Substitutions in a nanobody against a cyclophilin-like domain

The site posed a problem of mixed chemistry: aromatic and aliphatic side chains lay among acidic ones, mostly on strands, so a binder had to cover greasy surface while satisfying nearby polar groups. The target was a cyclophilin-like domain-containing protein from Vibrionaceae, and the binder a 122-residue nanobody. Every structure and every effect on binding came from a prediction model's assessment of the interface, not from measurement.

Target sequence: MQIQFVFDDRTISATLNDTPSARDFVGQLPLILDLEDYAHIEKIAYLPNKLTQEGAPAGTSAKIGDISYYAPWGNLVVFYKEFGYAGGLIKLGEIESGIERFNSHRSMKVTIERVP

Starting nanobody: QVQLVESGGGLVQAGGSLRLSCAASGSTGSLYGVGWYRQAPGKQRELVAVITIYGFTIYADSVEGRSTISSDNAKNTVYLQLSSLKPEDTAVYYCNADDLSDRDTGRLKRYWGQGTQVTVSS

Predicted complex (target, then binder):
Amino acid sequence: MQIQFVFDDRTISATLNDTPSARDFVGQLPLILDLEDYAHIEKIAYLPNKLTQEGAPAGTSAKIGDISYYAPWGNLVVFYKEFGYAGGLIKLGEIESGIERFNSHRSMKVTIERVP
Amino acid sequence: QVQLVESGGGLVQAGGSLRLSCAASGSTGSLYGVGWYRQAPGKQRELVAVITIYGFTIYADSVEGRSTISSDNAKNTVYLQLSSLKPEDTAVYYCNADDLSDRDTGRLKRYWGQGTQVTVSS
């Protein structure tokens, strides 16, 4: 399942898992979000609706390029640095290429949509 | 609302130490990403240290090994201990916290203190 992050200057493609949580996320698209920097490791934004946790593990570790959902706060996460296991973290998919576009300490406006 | 107040800055000799404090007041139960940033004259504000909601701490490379961030939940206070200070550490140090509990707006609320000056003389 293919989605894209549309920025002012470029478009970044991503592949989503075939999981209940990822399908819930796709069901909310298109979205216009302000991605805020968190701790210089990730970009975050609230989703308008929480995602199902059906079949999701209790948590996961983060890898560069992962697109995840942090269930306790209901936010989308895009990691541009990695870290260990976090409870409540649910992987939705991953950025295919261009993760460096997210490696900025500034907030960034993005449109997230299905690939046509 | 949340207010953050920094203290503990001052003038210190190179090689010395300081402990900065950030006292939080107001609706503090939903804060996360509590940490410290600094800004030197003519430079952009940069991260120094953050206690993440995931339970681990992030330090900037420039202060790793010379700083420790900690908290005292009973006092709603976060501390930054700086040691082996260098003239390059001269900056205004700001406390920062993020609040994601306000889902009605859909926006990250960021709180900043007024800053405390740290000046390191050679």

Residues were numbered sequentially along each chain, without an antibody numbering scheme. Substitutions were always in the nanobody, and each mutant was built on and compared with the current lead, initially the starting design.

The first mutant changed aspartate 102 to serine in CDR3, where the aspartate only grazed target Tyr46. Predicted affinity stayed about level, and the lead was unchanged. The serine made no stable contact, suggesting that the acid had contributed little.

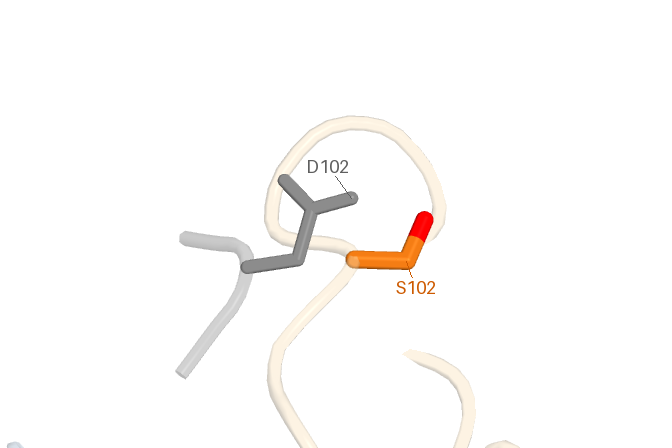
Aspartate 102 to serine, with the old side chain gray and the new one orange; target residues, blue in these close-ups, were too distant to draw here. These views use one predicted model apiece and draw its polar contacts as dashes; some don't hold up in repeat predictions, and the text doesn't count them.

Isoleucine 58 to valine in CDR2 was paired with serine 101 to threonine in CDR3. The isoleucine had rested on target Ile41, and the serine had made a backbone hydrogen bond to target Tyr46. The pair was predicted to improve binding, and this mutant became the current lead. Val58 still met Ile41, while Thr101 held no steady contact and some packing elsewhere was lost. The contacts did not explain the gain, and neither substitution could be credited alone.

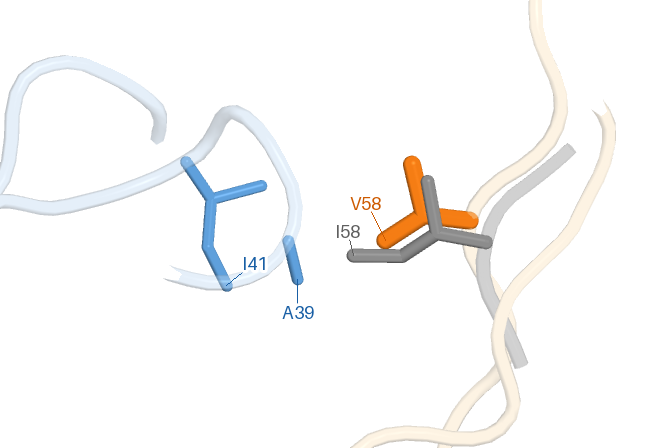
Isoleucine 58 to valine, beside target Ala39 and Ile41.

Next came leucine 100 to tyrosine in CDR3. The leucine lay against target Tyr46 and Trp73, with a backbone hydrogen bond to Tyr46. Computed binding went up, and the tyrosine was carried forward. It kept those contacts, reached target Ile44 and Asn75, and added a hydrogen bond to the Tyr46 backbone. Nanobody Tyr32 also gained hydrogen bonds to target Tyr38 and Asn75. The larger ring probably filled this aromatic patch more completely.

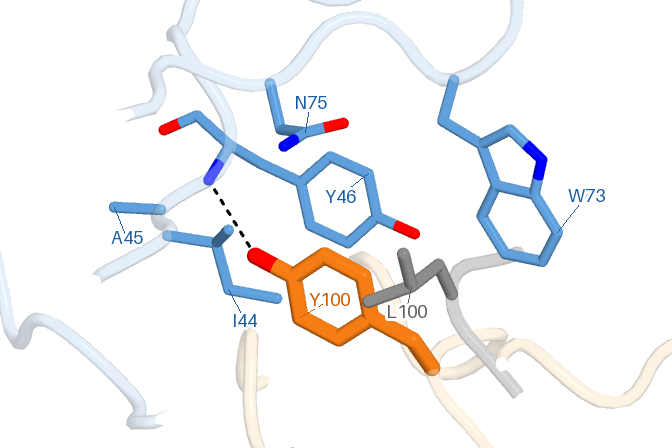
Leucine 100 to tyrosine, among target Ile44, Ala45, Tyr46, Trp73 and Asn75.

Leucine 108 to phenylalanine altered a CDR3 residue that leaned on target Glu36. The mutant was predicted to bind worse and was set aside. The ring reached target Tyr38 and Ile44 as well, but nanobody Ile53 lost its packing and backbone hydrogen bond to Tyr38. The added bulk may have disturbed CDR2's hold on that residue.

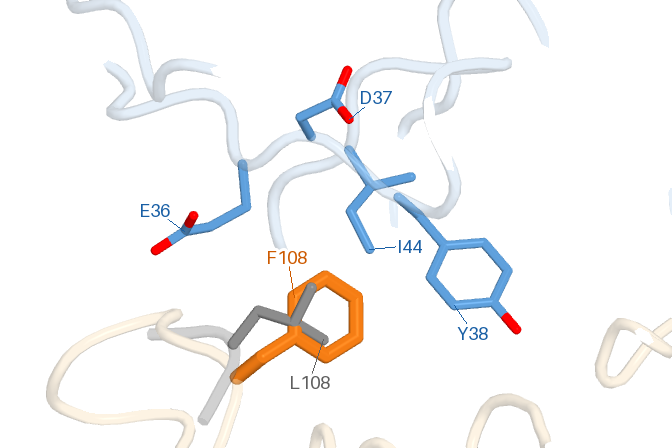
Leucine 108 to phenylalanine, near target Glu36, Asp37, Tyr38 and Ile44.

In CDR2, valine 50 to proline replaced a side chain touching target Ala39. Predicted affinity decreased sharply. Proline still touched Ala39, but nanobody Tyr32 and Ile53 lost their backbone hydrogen bonds to target Tyr38, while Ile51 gained one. Proline lacks an amide hydrogen and restricts the backbone, so it plausibly distorted the base of the loop.

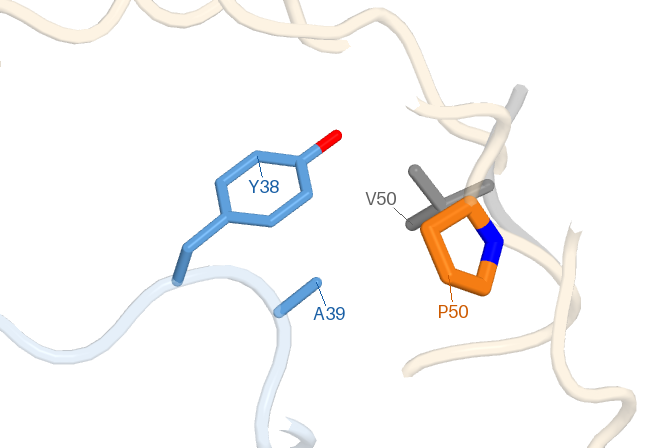
Valine 50 to proline, beside target Tyr38 and Ala39.

Tyrosine 100 to serine removed the ring that spanned target Ile44, Tyr46, Trp73 and Asn75. This was predicted to impair binding. Serine merely brushed Trp73, and nanobody Arg103 came close to the like-charged target Lys50. A hydroxyl without the ring apparently could not cover the patch.

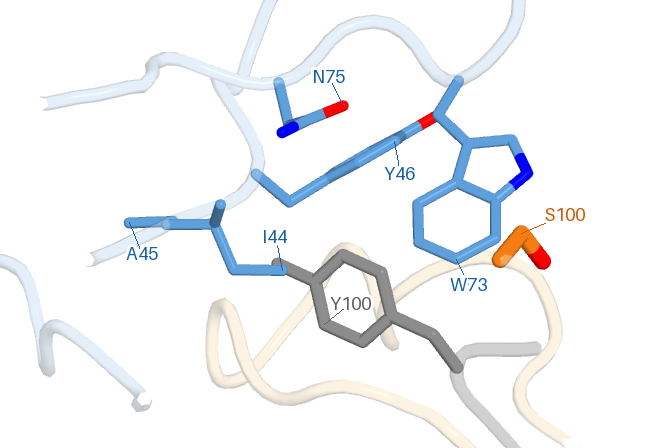
Tyrosine 100 to serine, with target Ile44, Ala45, Tyr46, Trp73 and Asn75.

Valine 50 to leucine and leucine 108 to serine were made together, at residues contacting target Ala39 and Glu36, respectively. Computed binding went down steeply, and the model could not place the nanobody with confidence. Crowding at 50 or lost packing at 108 could have been responsible, but the two could not be separated.

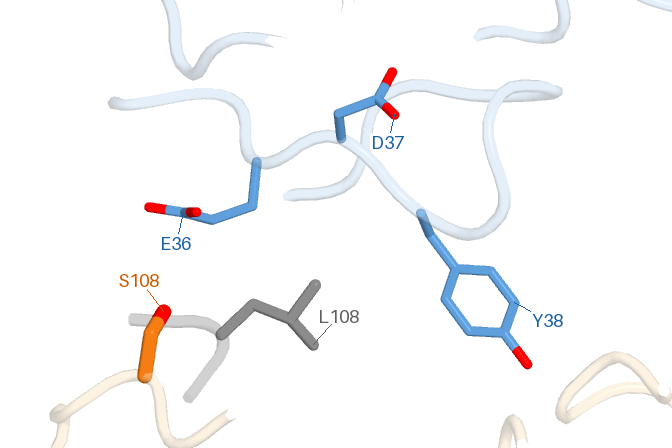
Leucine 108 to serine, with the mutant laid onto the earlier design's pose near target Glu36, Asp37 and Tyr38.

Phenylalanine 56 to aspartate put a charge where a CDR2 ring had met target Phe83. Predicted affinity decreased. The aspartate still touched Phe83 and hydrogen bonded to the backbone of target Gly84, but that bond probably did not repay the loss of ring-to-ring packing and the cost of shielding a carboxylate from water.

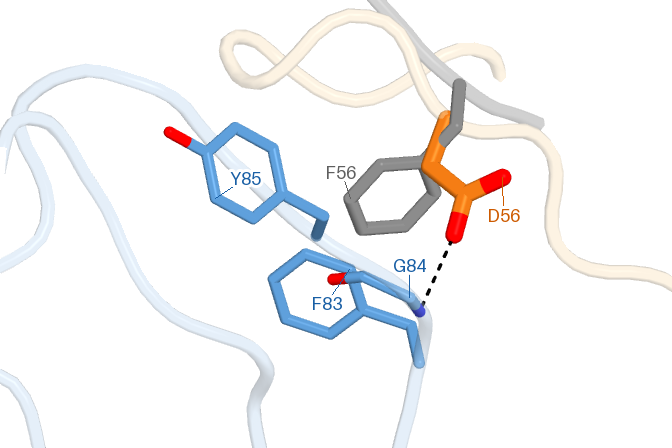
Phenylalanine 56 to aspartate, beside target Phe83, Gly84 and Tyr85.

Tyrosine 100 to valine tested a small nonpolar residue in place of the ring covering target Ile44, Tyr46, Trp73 and Asn75. The mutant was predicted to bind far worse. Valine kept the backbone hydrogen bond and touched Tyr46 and Trp73, but missed the other two, and nanobody Tyr32 lost both its hydrogen bonds. Short reach was a likely cause, though the contacts did not explain why valine fared worse than serine.

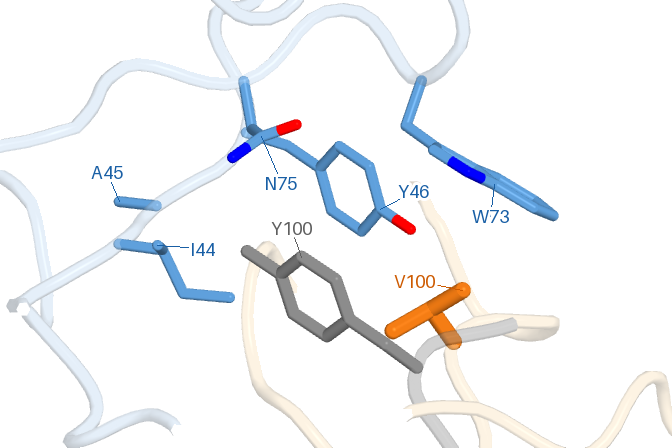
Tyrosine 100 to valine, with target Ile44, Ala45, Tyr46, Trp73 and Asn75.

Glycine 33 to glutamate added a side chain in CDR1, at a position in only faint contact with target Tyr38. Predicted affinity fell heavily, and no reliable binding orientation emerged. There may have been no room for a long, charged group, particularly facing an already acidic site.

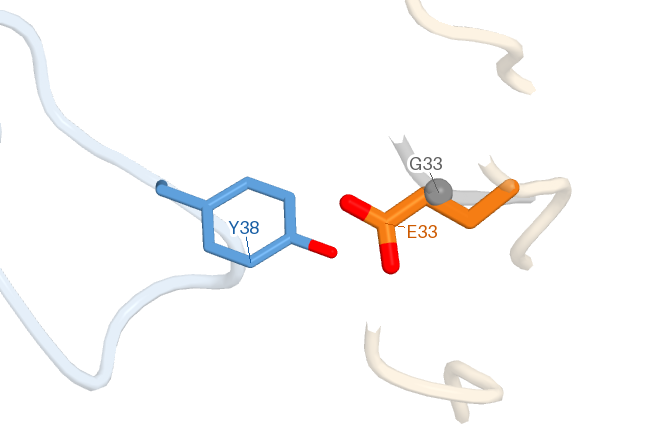
Glycine 33 to glutamate, with the mutant laid onto the earlier design's pose beside target Tyr38.

Another mutant combined phenylalanine 56 to valine with leucine 108 to tyrosine. The old residues had packed against target Phe83 and Glu36, respectively. Together the substitutions were predicted to impair binding severely. Val56 still touched Phe83, Tyr108 found no lasting partner, and nanobody Tyr32 lost its contacts with target Tyr38 and Asn75. Either substitution might have contributed, as each position had already fared poorly with a different replacement.

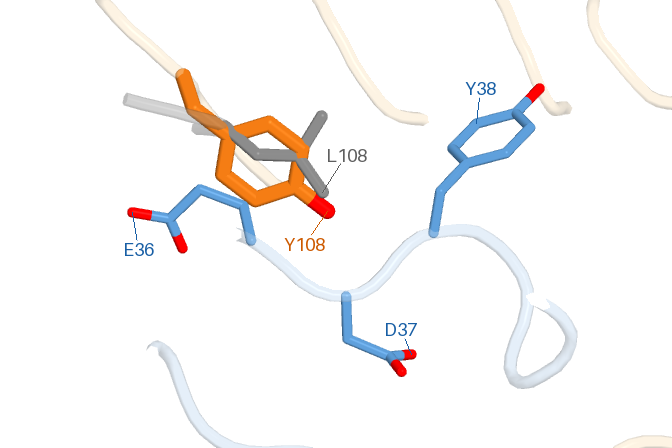
Leucine 108 to tyrosine, near target Glu36, Asp37 and Tyr38.

Leucine 108 to isoleucine changed only the branching of the side chain on target Glu36. Predicted affinity increased, making this the current lead. Isoleucine added a backbone hydrogen bond to Glu36 and packed against target Tyr38 and Ile44, while nanobody Tyr32 reached target Tyr70. Phenylalanine had touched the same three residues, but isoleucine did so without costing Ile53 its contacts. Its compact shape and preference for an extended backbone probably suited the target strand.

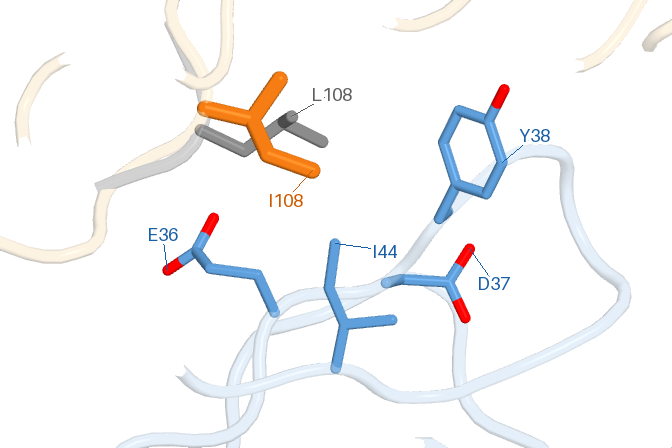
Leucine 108 to isoleucine, with target Glu36, Asp37, Tyr38 and Ile44.

Tyrosine 100 to leucine was then joined with arginine 103 to valine. The tyrosine had covered the patch around target Tyr46 and Trp73, and the arginine had lain on Tyr46 and hydrogen bonded to the Trp73 backbone. Computed binding dropped a long way. Leu100 touched only Trp73, and Val103 had no consistent contact. Reverting position 100 likely explained part of the loss, leaving the arginine's share unknown.

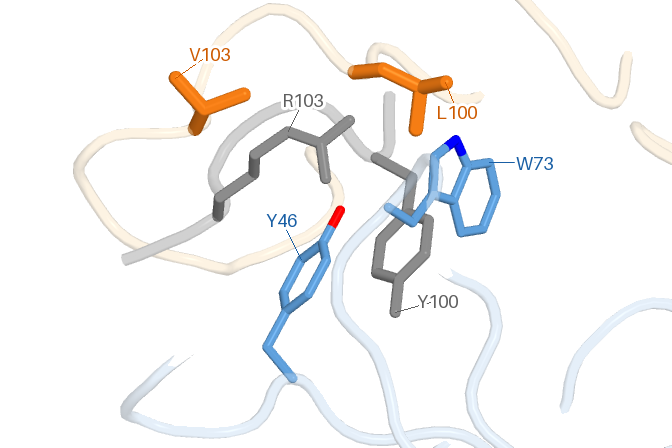
Tyrosine 100 to leucine and arginine 103 to valine, with the old binder laid onto the new pose near target Tyr46 and Trp73.

Phenylalanine 56 to serine accompanied threonine 101 to isoleucine. The ring had rested on target Phe83 and Ala86, whereas the threonine scarcely met target Tyr46. This mutant was predicted to bind much worse, and its placement was uncertain. Losing the ring was a plausible cause, but the isoleucine could equally have mattered.

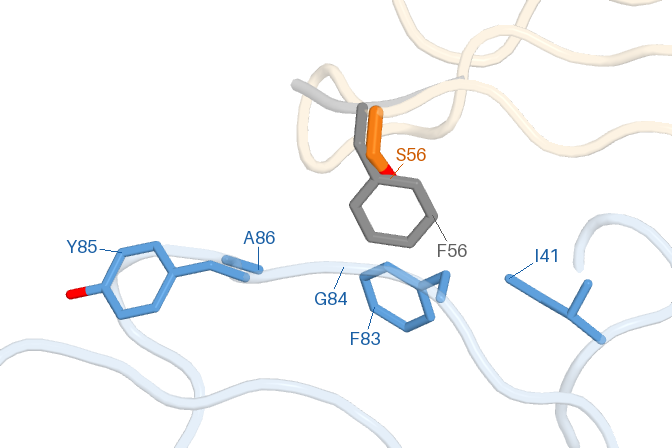
Phenylalanine 56 to serine, near target Ile41, Phe83, Gly84, Tyr85 and Ala86.

Tyrosine 100 to tryptophan enlarged the ring lying on target Ile44, Tyr46, Trp73 and Asn75. Computed binding was essentially unchanged, and the lead kept tyrosine. Tryptophan covered the same residues plus target Ala45, but made one of the two hydrogen bonds to Tyr46, and nanobody Ile108 lost its bond to target Glu36. A large aromatic surface seemed to matter more than the hydroxyl.

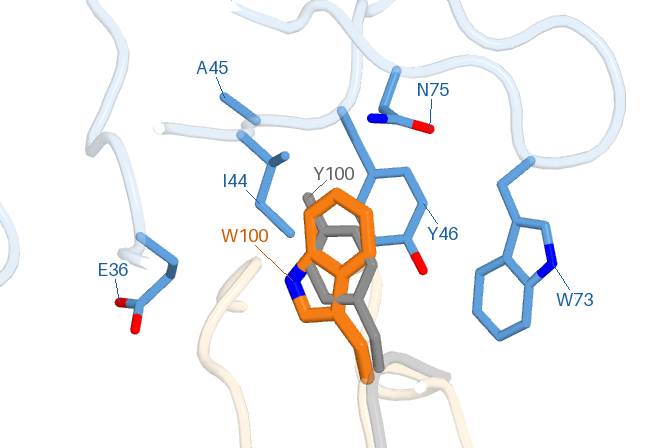
Tyrosine 100 to tryptophan, among target Glu36, Ile44, Ala45, Tyr46, Trp73 and Asn75.

Tyrosine 32 to asparagine altered a well-connected CDR1 residue. The tyrosine packed against target Tyr38, Ile44, Tyr70 and Trp73, with a backbone hydrogen bond to Tyr38 and a side-chain one to target Asn75. Predicted affinity decreased greatly. Asparagine kept none of these reliably, and CDR2 and CDR3 also lost contacts. It was probably too short and polar for this aromatic cluster.

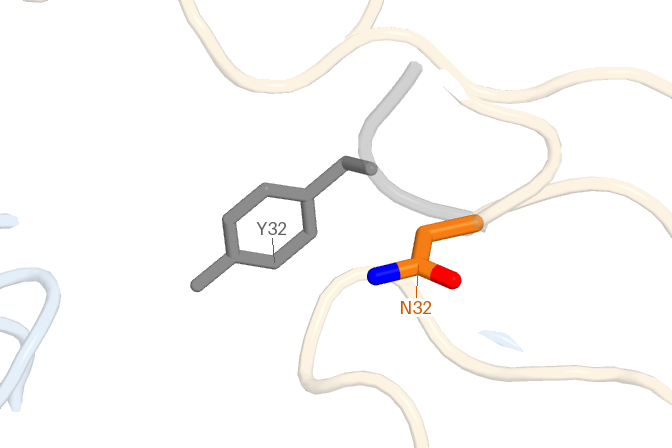
Tyrosine 32 to asparagine, with the old binder laid onto the new pose and no target residue near enough to draw.

Tyrosine 32 to leucine offered a nonpolar replacement for the same ring and its bond to target Asn75. This was predicted to impair binding strongly. Leucine retained the backbone hydrogen bond and packing on target Tyr38 and Trp73, but missed Ile44, Tyr70 and Asn75. Hydrophobicity alone appeared insufficient without tyrosine's reach and hydroxyl.

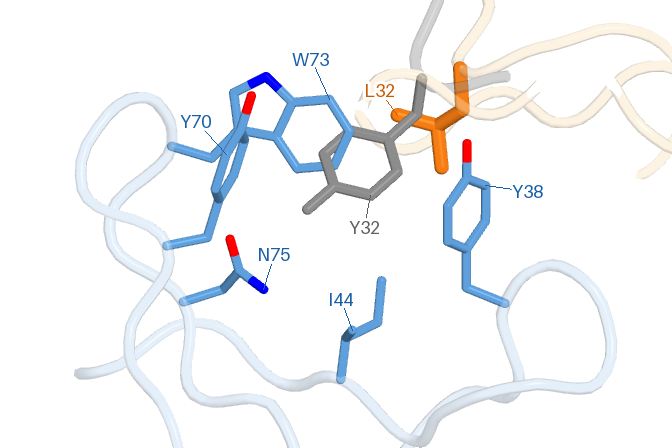
Tyrosine 32 to leucine, among target Tyr38, Ile44, Tyr70, Trp73 and Asn75.

Tyrosine 100 to valine was repeated, now alongside Ile108, again removing the ring from the patch around target Tyr46. Computed binding went far down. Valine kept its backbone bond to Tyr46 but packed only on target Trp73, and nanobody Tyr32 lost hold of target Tyr38 and Tyr70. The recurring losses at Tyr32 suggested that a ring at 100 helped to seat it.

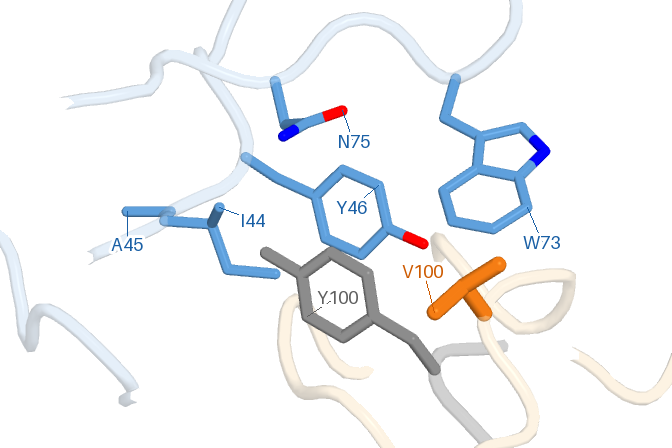
Tyrosine 100 to valine, with target Ile44, Ala45, Tyr46, Trp73 and Asn75.

Threonine 101 to leucine changed a residue with only glancing contact to target Tyr46. The mutant was predicted to bind far worse. Leucine reached target Trp73, but nanobody Tyr32 lost target Tyr70, and Ile108 lost its backbone bond to target Glu36. A larger nonpolar residue may have shifted CDR3, although these modest changes did not fully explain so large a drop.

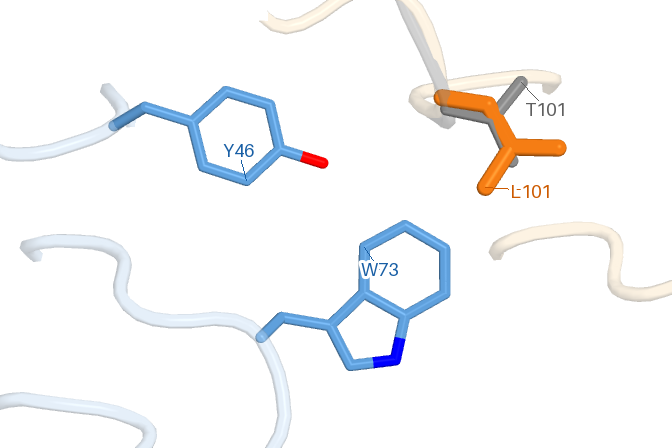
Threonine 101 to leucine, beside target Tyr46 and Trp73.

The best design overall carried isoleucine 58 to valine, leucine 100 to tyrosine, serine 101 to threonine and leucine 108 to isoleucine. It was predicted to bind far better than the starting nanobody, with a confidently modelled interface.

Final nanobody: QVQLVESGGGLVQAGGSLRLSCAASGSTGSLYGVGWYRQAPGKQRELVAVITIYGFTVYADSVEGRSTISSDNAKNTVYLQLSSLKPEDTAVYYCNADDYTDRDTGRIKRYWGQGTQVTVSS

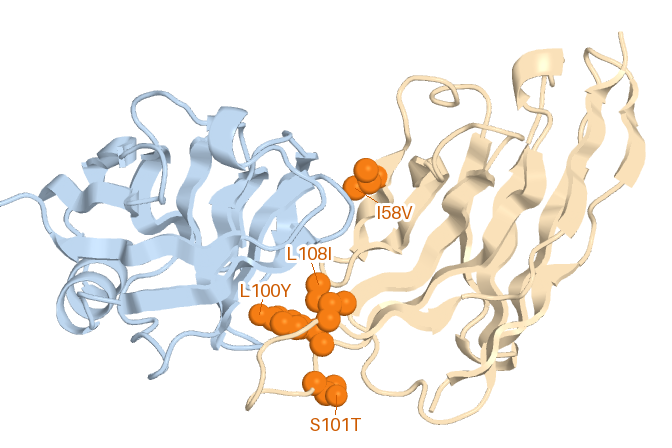
The whole final complex, with the target pale blue, the nanobody pale orange and the side chains that differed from the start as orange spheres.

For this target, the predictions favored two aromatic anchors on the nanobody: tyrosine at 32, reaching target Tyr38, Tyr70, Trp73 and Asn75, and tyrosine or tryptophan at 100, covering target Ile44, Tyr46 and Trp73. They also favored isoleucine at 108 against target Glu36 and phenylalanine at 56 against target Phe83. Nanobody Ile53 and Tyr54 supplied hydrogen bonds to target Tyr38 and Glu42, respectively, but were never varied. Position 102 tolerated serine, while the predictions preferred keeping glycine at 33, valine at 50 and a small polar residue at 101. They disfavored non-aromatic residues at either anchor, a ring at 108, proline at 50, leucine at 101 and acids at 33 or 56, and a new contact did not help when established ones around it were lost.